The target is a pyridoxamine 5'-phosphate oxidase N-terminal domain-containing protein from Actinomycetes.

Target sequence: MARLTERIWRGRPSLYPQDLLHACACSYSGPMTLSFDDSVRTLLDGKNFAGVATLGPDGAPQNSVVWIKREGDTVLFSSTAGRQKVRNLRRDPRISLSVFDLANPYTSVEIRGTAEILPDENKRLPYELSHKYLGIDPPAEKDDEVRVIIRVVPQKIVGFSA

Starting minibinder sequence: QSSDEEDEKDIAELSAYISELEQRAENAGDDDDDKFDEISFALAAAIVETLEKFEKSTSKSSKKQYKDLLERLNKIVFKVF

Structure prediction before any mutation:
């Protein structure tokens, strides 16, 4: 059991030494933007749920589940403006997303980055998410709550695949 | 058991669970973030199962009933997510 768990955890061992992998990470020390590779894009474009970690006023993490949409090399999710996760991000924009592939849960990614809080007056993102995940329109009832787009700009991507 | 009979059982079970989620979301105050976070985890599971059953169903009646369940789930999503 421990041997199998370690095999799955390591997935496809890198053909490169650890120091070469470390050197590649140093090469990516540019300003802010990381590019998603094809496997990460596929995972983020799927109907997979994201766990979202934000930091509360006392520094303690809070976690919740959201729907996501990838937009280029960023990840978007929608929230009403009054939620604690949004208040947390206004104070401290550090954020972590975790996404497991529902079809193959041995494939996953953690995206660490910073959040930008953008207006969504037309509520385009909830509409796009409702169609991505459910293939239906958002509820007919008008939402009186103010909604924002949380745009996650990646700074570190940690993937696992078995 | 027929495809329609299996779907009727599944729809009844999902409808009961969704009713529980609706009640939890309604009973939470508008400011109860901890309750909304709790519901968000449960909601993910309900959505996955309901969508899978919707996609696998073949009769027009079953598809309509699963779609109605998805619409109920989506209302919770707009309150919780």
């Amino acid at each position: 059991m421990a041997r199998l768990t370690e095999r799955i955890w390591r997935g496809r061992p890198s053909l490169y030494p650890q120091d070469l992998l470390h050197a590649c990470a140093c090469s990516y020390s540019g300003p802010m933007t990381l590019s998603f590779d094809d496997s990460v894009r596929t995972l983020l474009d799927g109907k997979n749920f994201a766990g979202v970690a934000t930091l509360g006023p006392d520094g303690a993490p809070q976690n919740s589940v959201v729907w996501i949409k990838r937009e280029g090399d960023t990840v978007l999710f929608s929230s009403t403006a009054g939620r604690q996760k949004v208040r947390n991000l206004r104070r401290d924009p550090r954020i972590s997303l975790s996404v497991f592939d529902l079809a193959n849960p041995y494939t996953s990614v953690e995206i660490r980055g910073t959040a930008e809080i953008l207006p969504d007056e037309n509520k385009r993102l909830p509409y796009e998410l409702s169609h991505k995940y459910l293939g239906i329109d958002p509820p007919a009832e008008k939402d009186d709550e103010v909604r924002v787009i949380i745009r996650v700009v990646p700074q570190k991507i940690v993937g696992f695949s078995a | 058991q027929s495809s329609d009979e299996e779907d009727e059982k599944d729809i009844a079970e999902l409808s009961a669970y969704i009713s529980e989620l609706e009640q939890r979301a309604e009973n939470a105050g508008d400011d109860d973030d901890d309750k909304f976070d709790e519901i968000s985890f449960a909601l993910a599971a309900a959505i996955v199962e309901t969508l899978e059953k919707f996609e696998k169903s073949t009769s027009k009646s079953s598809k309509k009933q699963y779609k109605d369940l998805l619409e109920r789930l989506n209302k919770i999503v707009f309150k919780v997510f």

All structures and binding effects described here are computed, not measured.

## Variant 1: F36Q/D37H/V77Q

In the starting binder, Phe36 rests against target Arg83, Asp37 touches Ser64 and forms a salt bridge with Arg83, and Val77 meets Trp67. With F36Q/D37H/V77Q, the modelled binder appears to bind less tightly.

Both glutamines keep the old contacts. His37 hydrogen-bonds to target Gln62 but loses the salt bridge, a plausible cost beside a positively charged arginine. The starting design remains the current lead.

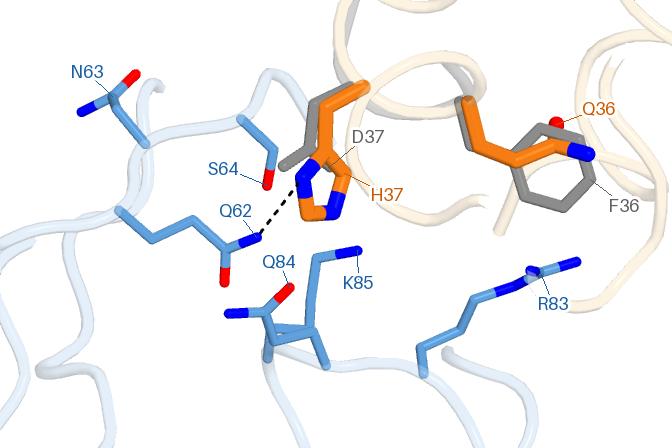
D37H and F36Q, with old side chains in gray and new ones in orange, near target Gln62, Ser64 and Arg83 in blue. Here and below, any dashes link polar atoms that lie close in one sampled model; the text goes by what most predictions agree on, which may be fewer bonds.

## Variant 2: S40L/A44W/K75M

Binder Ser40 hydrogen-bonds to the backbone of target Val65, while Ala44 touches Phe49 and Lys75 touches Pro139. Set against the current lead, S40L/A44W/K75M is predicted to be a weaker binder.

Leu40 cannot make the serine's hydrogen bond, Trp44 spreads over target Phe49, Val65 and Trp67, and Met75 stays on Pro139. Nearby binder residues lose contacts, suggesting that the added bulk unseats helix 2.

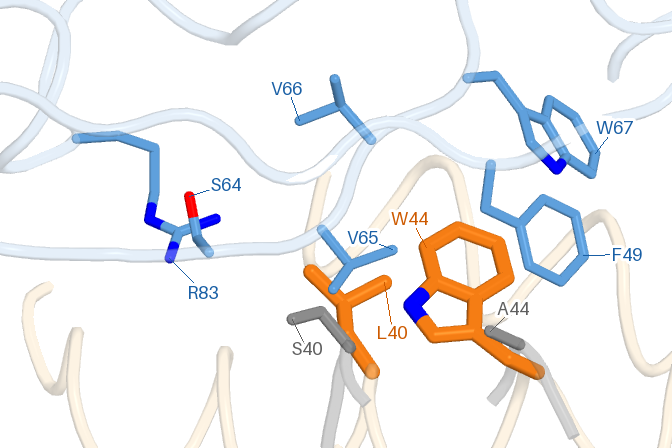
A44W and S40L near target Phe49, Val65 and Trp67.

## Variant 3: D33L/L51M/V77I

Binder Asp33 forms salt bridges with target Arg83 and Arg87 and hydrogen-bonds to the Gln84 backbone. Leu51 grazes target Lys47 and Tyr133, and Val77 meets Trp67. The affinity of D33L/L51M/V77I is estimated to be far lower than the current lead's.

Leu33 touches only target Gly82, Met51 reaches Leu134, and Ile77 stays on Trp67. Leucine may suit the charged patch poorly, though either accompanying mutation could contribute.

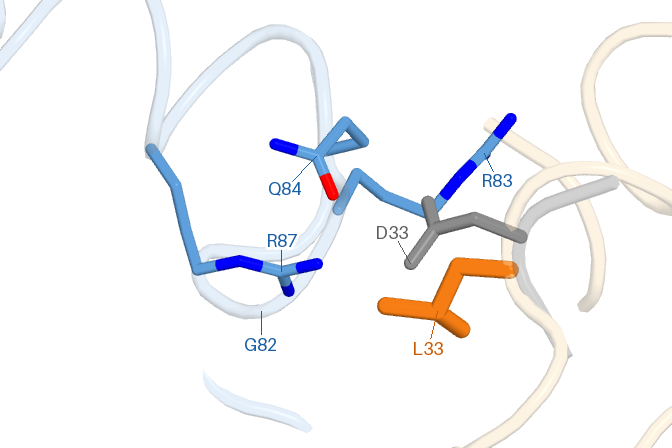
D33L near target Gly82, Arg83, Gln84 and Arg87.

## Variant 4: F36K/V80I

Binder Phe36 leans on target Arg83, to which Val80 hydrogen-bonds through its own backbone. Per the model, F36K/V80I probably leaves recognition of the target intact.

Both contacts survive, although binder Asp33 loses its salt bridge to target Arg87. Lysine's long hydrocarbon stem may stand in for the ring, and isoleucine closely resembles valine. Neither mutation is kept.

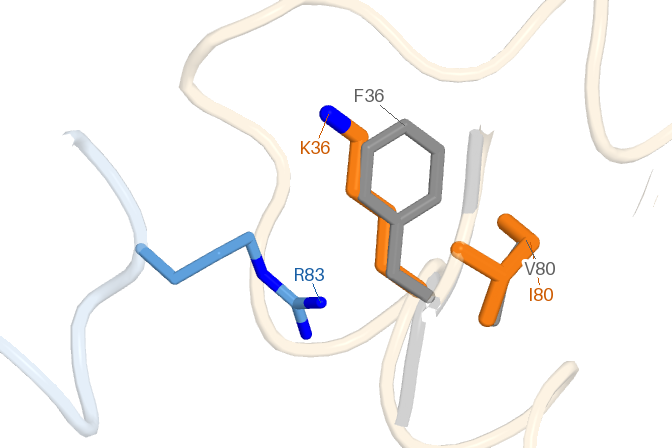
F36K and V80I beside target Arg83.

## Variant 5: D33A/L70F/F78I

Binder Asp33 pairs with target Arg83 and Arg87, and Leu70 brushes Leu134 and Ile136. Binder Phe78 lies against target Pro126, Pro138 and Pro139. Predicted affinity for D33A/L70F/F78I stays about the same.

Ala33 retains only a contact with target Gln84, Phe70 settles against Leu134, and Ile78 meets Pro139 and Glu141. Either the lost salt bridges matter little or new packing offsets them. The current lead is unchanged.

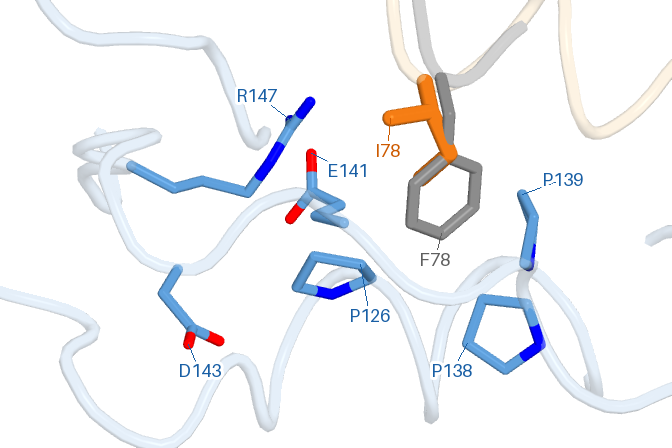
F78I near target Pro126, Pro138, Pro139 and Glu141.

## Variant 6: D33A/V80M

Binder Asp33 and Val80 both engage target Arg83, by side chain and backbone respectively. After D33A/V80M, computed binding is far worse than that of the current lead.

Ala33 again touches only target Gln84, and Met80 keeps the backbone bond, but binder Asp37 also loses its salt bridge to Arg83. Since variant 5 tolerates D33A, the cause may be the longer methionine or the absence of compensating mutations.

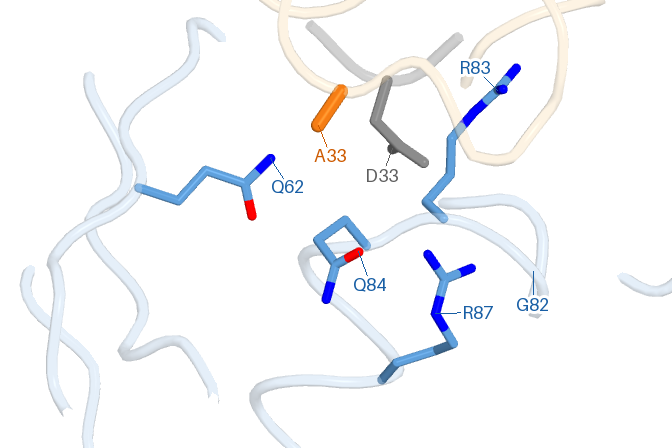
D33A near target Arg83, Gln84 and Arg87.

## Variant 7: V48A/E71R/F81E

Binder Val48 touches target Phe49, Glu71 skims Ile136, and the terminal Phe81 covers Val65, Val66 and Trp67. With V48A/E71R/F81E, the binder is predicted to bind more tightly.

Ala48 makes only faint contact, while Arg71 lies along target Ile136. Glu81 stays against target Val66, and its backbone hydrogen-bonds to Thr80 and Arg147. Better anchoring of the binder's tail may explain the gain, though no mutation is tested alone. All three enter the current lead.

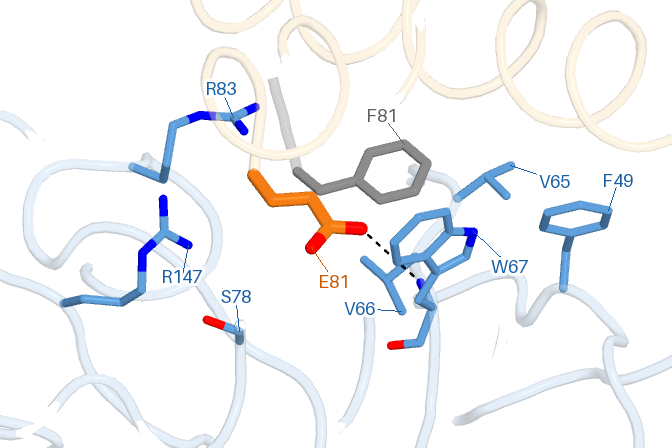
F81E near target Val65, Val66, Trp67 and Arg147.

## Variant 8: F41V/F78I

Binder Phe41 spans target Asn63, Ser64 and Val65, and Phe78 now touches Trp67 and Ser130 as well as the prolines. Compared with the current lead, F41V/F78I is expected to be a weaker binder.

Val41 reaches only target Val65, Ile78 shifts toward Glu141, and binder Ser40 loses its hydrogen bond. Smaller side chains probably cover these surfaces less well. The tolerance of F78I in variant 5 hints at F41V, although the backgrounds differ.

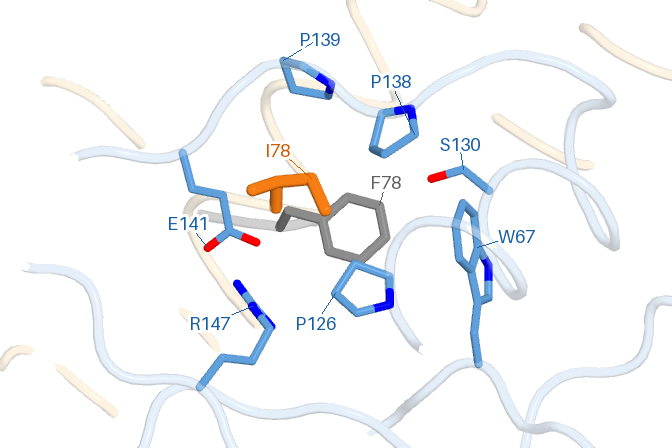
F78I near target Trp67, Pro126, Pro138, Pro139 and Glu141.

## Variant 9: R71K/N74Y/F78Y

Binder Arg71 touches target Ile136, Asn74 hydrogen-bonds to Ser130 and the Asp137 backbone, and Phe78 sits among the prolines. The estimated affinity of R71K/N74Y/F78Y is lower than that of the current lead.

Lys71 adds target Pro139, Tyr74 trades the asparagine's bonds for broader packing, and Tyr78 hydrogen-bonds to Lys123, Glu141 and Arg147. Bonds to such charged groups compete with water and may not repay the loss of the asparagine's compact fit.

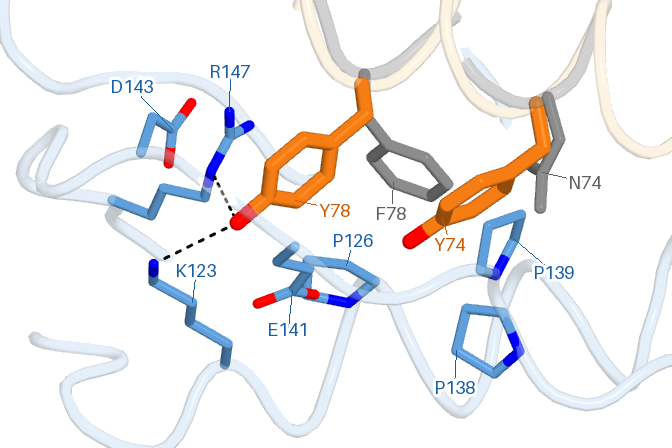
F78Y and N74Y near target Lys123, Pro139, Glu141 and Arg147.

## Variant 10: D33Y/R71M/V80Y

Binder Asp33 pairs with target Arg83 and Arg87, Arg71 touches Ile136, and the Val80 backbone bonds to Arg83. Per the model, D33Y/R71M/V80Y probably impairs recognition severely.

Tyr33 hydrogen-bonds to target Gly82 and Arg87 but offers no charge, Met71 nearly leaves Ile136, and Tyr80 keeps the backbone bond. As in variant 6, lost charge at position 33 combined with a larger residue at 80 may be responsible.

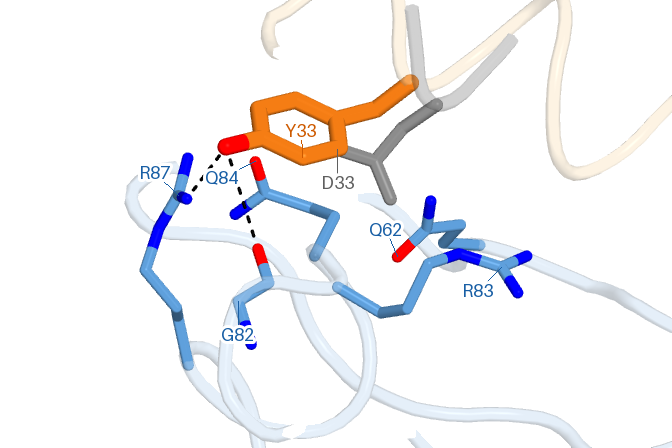
D33Y near target Gly82, Arg83, Gln84 and Arg87.

## Variant 11: F36L/E81W

Binder Phe36 rests on target Arg83, while Glu81 touches Val66 and bonds through its backbone to Thr80 and Arg147. Predicted affinity for F36L/E81W goes down.

The old contacts persist, and Trp81 adds target Val65 and Trp67, so contacts alone do not explain the drop. An acidic tail may simply suit the nearby target arginines better.

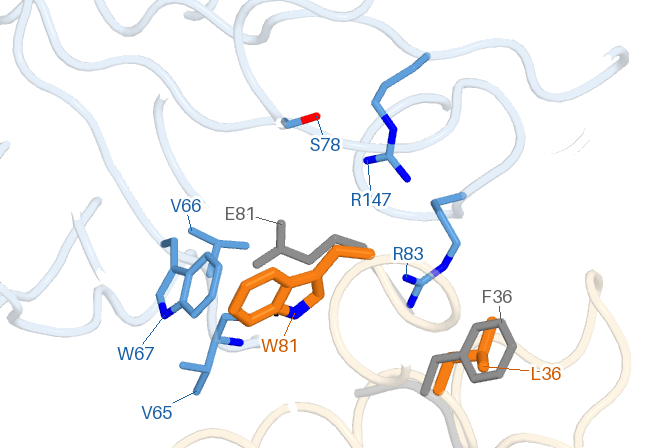
E81W and F36L near target Val65, Trp67, Arg83 and Arg147.

## Variant 12: D37T/K75L

Binder Asp37 hydrogen-bonds to target Gln62, touches Ser64 and pairs with Arg83, while Lys75 meets Pro139. Modelled binding after D37T/K75L is worse than that of the current lead.

Thr37 keeps only target Ser64, Leu75 stays on Pro139, and binder Asp33 also loses its salt bridge to Arg83. Together with variant 1, this suggests that negative charge at position 37 is useful.

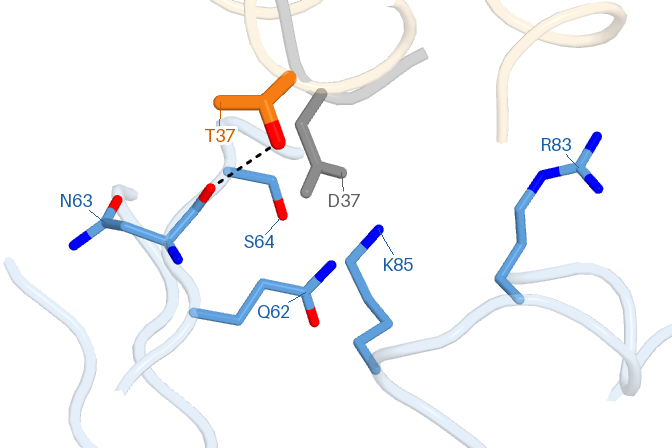
D37T near target Gln62, Ser64 and Arg83.

## Variant 13: I47T/L70F

Binder Ile47 contacts target Phe49 and Trp67, whereas Leu70 only just reaches Leu134 and Ile136. With I47T/L70F, the modelled binder appears to bind more tightly.

Thr47 keeps target Phe49, and Phe70 rests against Leu134. Binder Ala44 and Asn74 gain contacts with target Val65 and Pro139, respectively. A smaller residue on helix 2 and a larger one on helix 3 may let both helices seat better. L70F brings no net gain in variant 5, so credit stays with the pair, and both join the current lead.

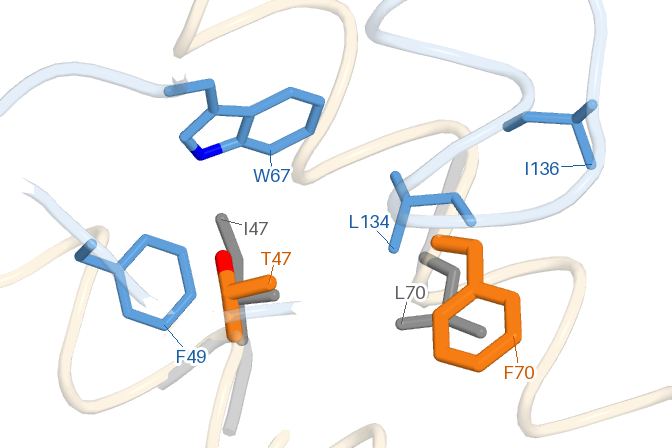
I47T and L70F near target Phe49, Trp67, Leu134 and Ile136.

## Variant 14: A25V/D33E

Binder Ala25, on helix 1, has no lasting target contact. Asp33 now touches target Arg83 and hydrogen-bonds to the Gln84 backbone, without salt bridges. Set against the current lead, A25V/D33E is predicted to be a roughly equivalent binder.

Val25 remains unengaged, and Glu33 restores a salt bridge to target Arg83, which apparently adds little. Neither mutation is carried forward.

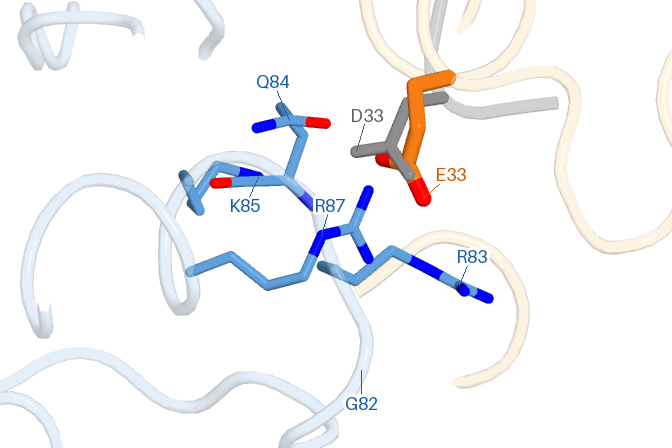
D33E near target Arg83, Gln84 and Arg87.

## Variant 15: D33E/F36H/S40F

Binder Asp33 and Phe36 touch target Arg83, and Ser40 bonds to the Val65 backbone. The affinity of D33E/F36H/S40F is estimated to be far below the current lead's.

Glu33 pairs with target Arg83 and Arg87, but His36 scarcely reaches Arg83. Phe40 covers target Val65 through Trp67 without the hydrogen bond, and binder Asp37 and Phe41 both lose target Ser64. As in variant 2, bulk at position 40 may displace the helix.

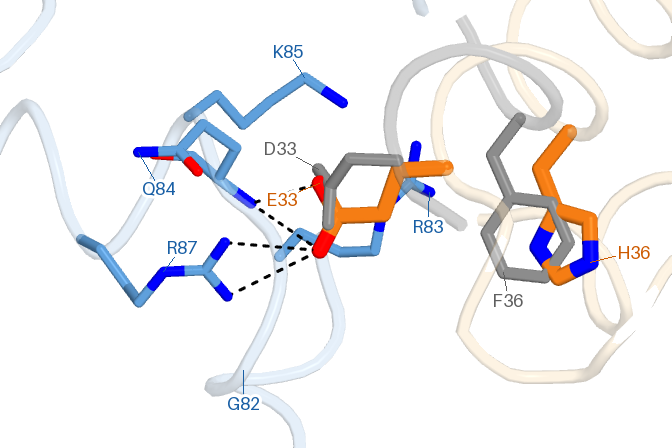
D33E and F36H near target Arg83, Gln84 and Arg87.

## Variant 16: D31T/D33E/K79R

Binder Asp31 and Lys79 lack persistent target contacts, while Asp33 meets target Arg83 and Gln84. Per the model, D31T/D33E/K79R probably leaves recognition intact.

Thr31 stays unengaged, and Glu33 keeps the aspartate's contacts. The Arg79 backbone bonds to target Arg83, while binder Glu81 loses a bond to target Thr80. These small changes may cancel, and the current lead stands.

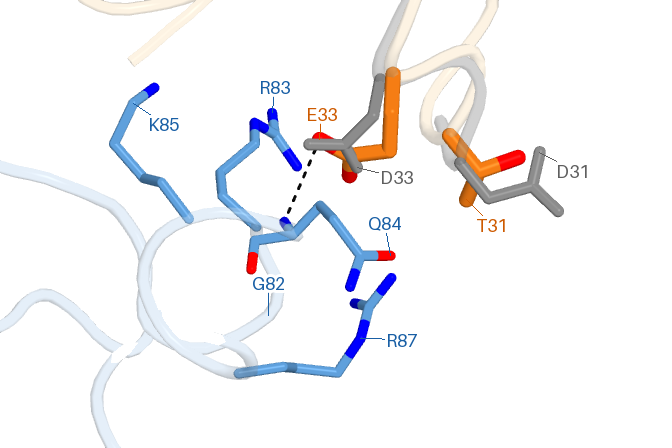
D33E and D31T, shown with target Arg83, Gln84 and Arg87.

## Variant 17: A48P/T50V/E81I

Binder Ala48 lightly brushes target Phe49 and Leu102, Thr50 has no stable partner, and Glu81 engages Val66 and Thr80. Predicted affinity for A48P/T50V/E81I falls sharply.

Pro48 meets target Phe49 and Leu102 more fully, Val50 remains uninvolved, and Ile81 retains only backbone pairing with Thr80. Proline lacks the amide hydrogen that a helix relies on, so it may destabilize helix 2, while the tail probably loses some anchoring.

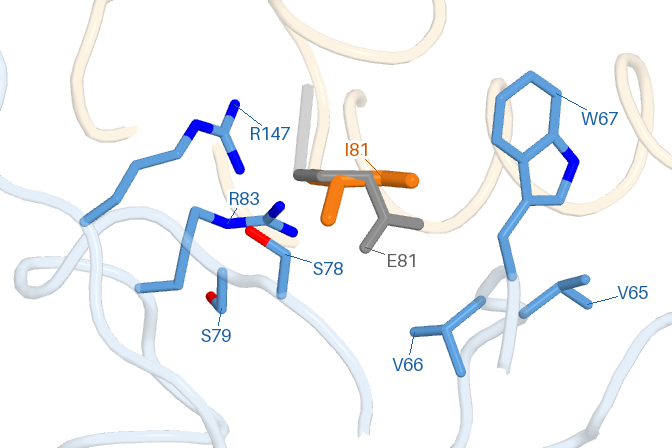
E81I near target Val66, Arg83 and Arg147.

## Variant 18: F36L/A44V

Binder Phe36 lies against target Arg83, and Ala44 against Phe49 and Val65. Computed binding after F36L/A44V is on par with that of the current lead.

Both replacements keep the same partners, suggesting that position 36 needs no ring and position 44 has room for modest growth. Neither is adopted.

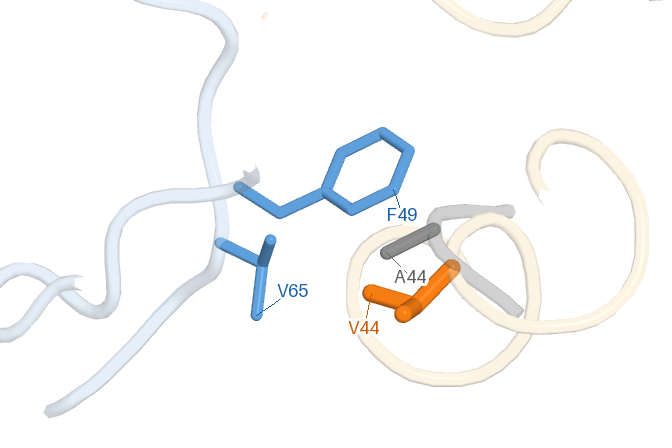
A44V beside target Phe49 and Val65.

## The resulting design

The best design overall is variant 13, which carries I47T/V48A/L70F/E71R/F81E. It is predicted to bind better than the starting design, with a confidently modelled interface.

Final sequence: QSSDEEDEKDIAELSAYISELEQRAENAGDDDDDKFDEISFALAAATAETLEKFEKSTSKSSKKQYKDLFRRLNKIVFKVE

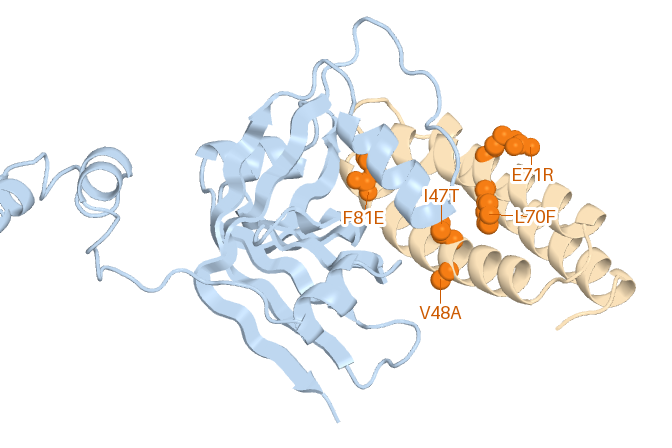
The whole final complex, with the target in pale blue, the binder in pale orange and side chains that differ from the start as orange spheres.

## What this target wants

Binder helices 2 and 3 and the tail carry the interface. Because every variant combines mutations, preferences at single positions are inferences.

On helix 2, the predictions favor aspartate at 37 near target Ser64 and Arg83, serine at 40 to bond with the Val65 backbone, and phenylalanine at 41 across that strand. Small side chains at binder positions 44, 47 and 48 suit the surface around target Phe49. Position 33 accepts either acidic residue, and 36 tolerates leucine or lysine.

On helix 3, the predictions favor phenylalanine at 70 and arginine at 71 against target Leu134 and Ile136, a hydrogen-bonding asparagine at 74, valine at 77 on Trp67, and phenylalanine at 78 among the target's prolines. The binder fares best ending with valine or isoleucine at 80 and glutamate at 81, its backbone bonded to target Thr80.

The predictions argue against bulk at 40 or 44, loss of the acid at 37, proline within helix 2, tyrosine at 74, methionine or tyrosine at 80, and a hydrophobic residue at 81. Extra contacts from a large side chain often fail to improve predicted binding, particularly when they displace a small residue's hydrogen bond.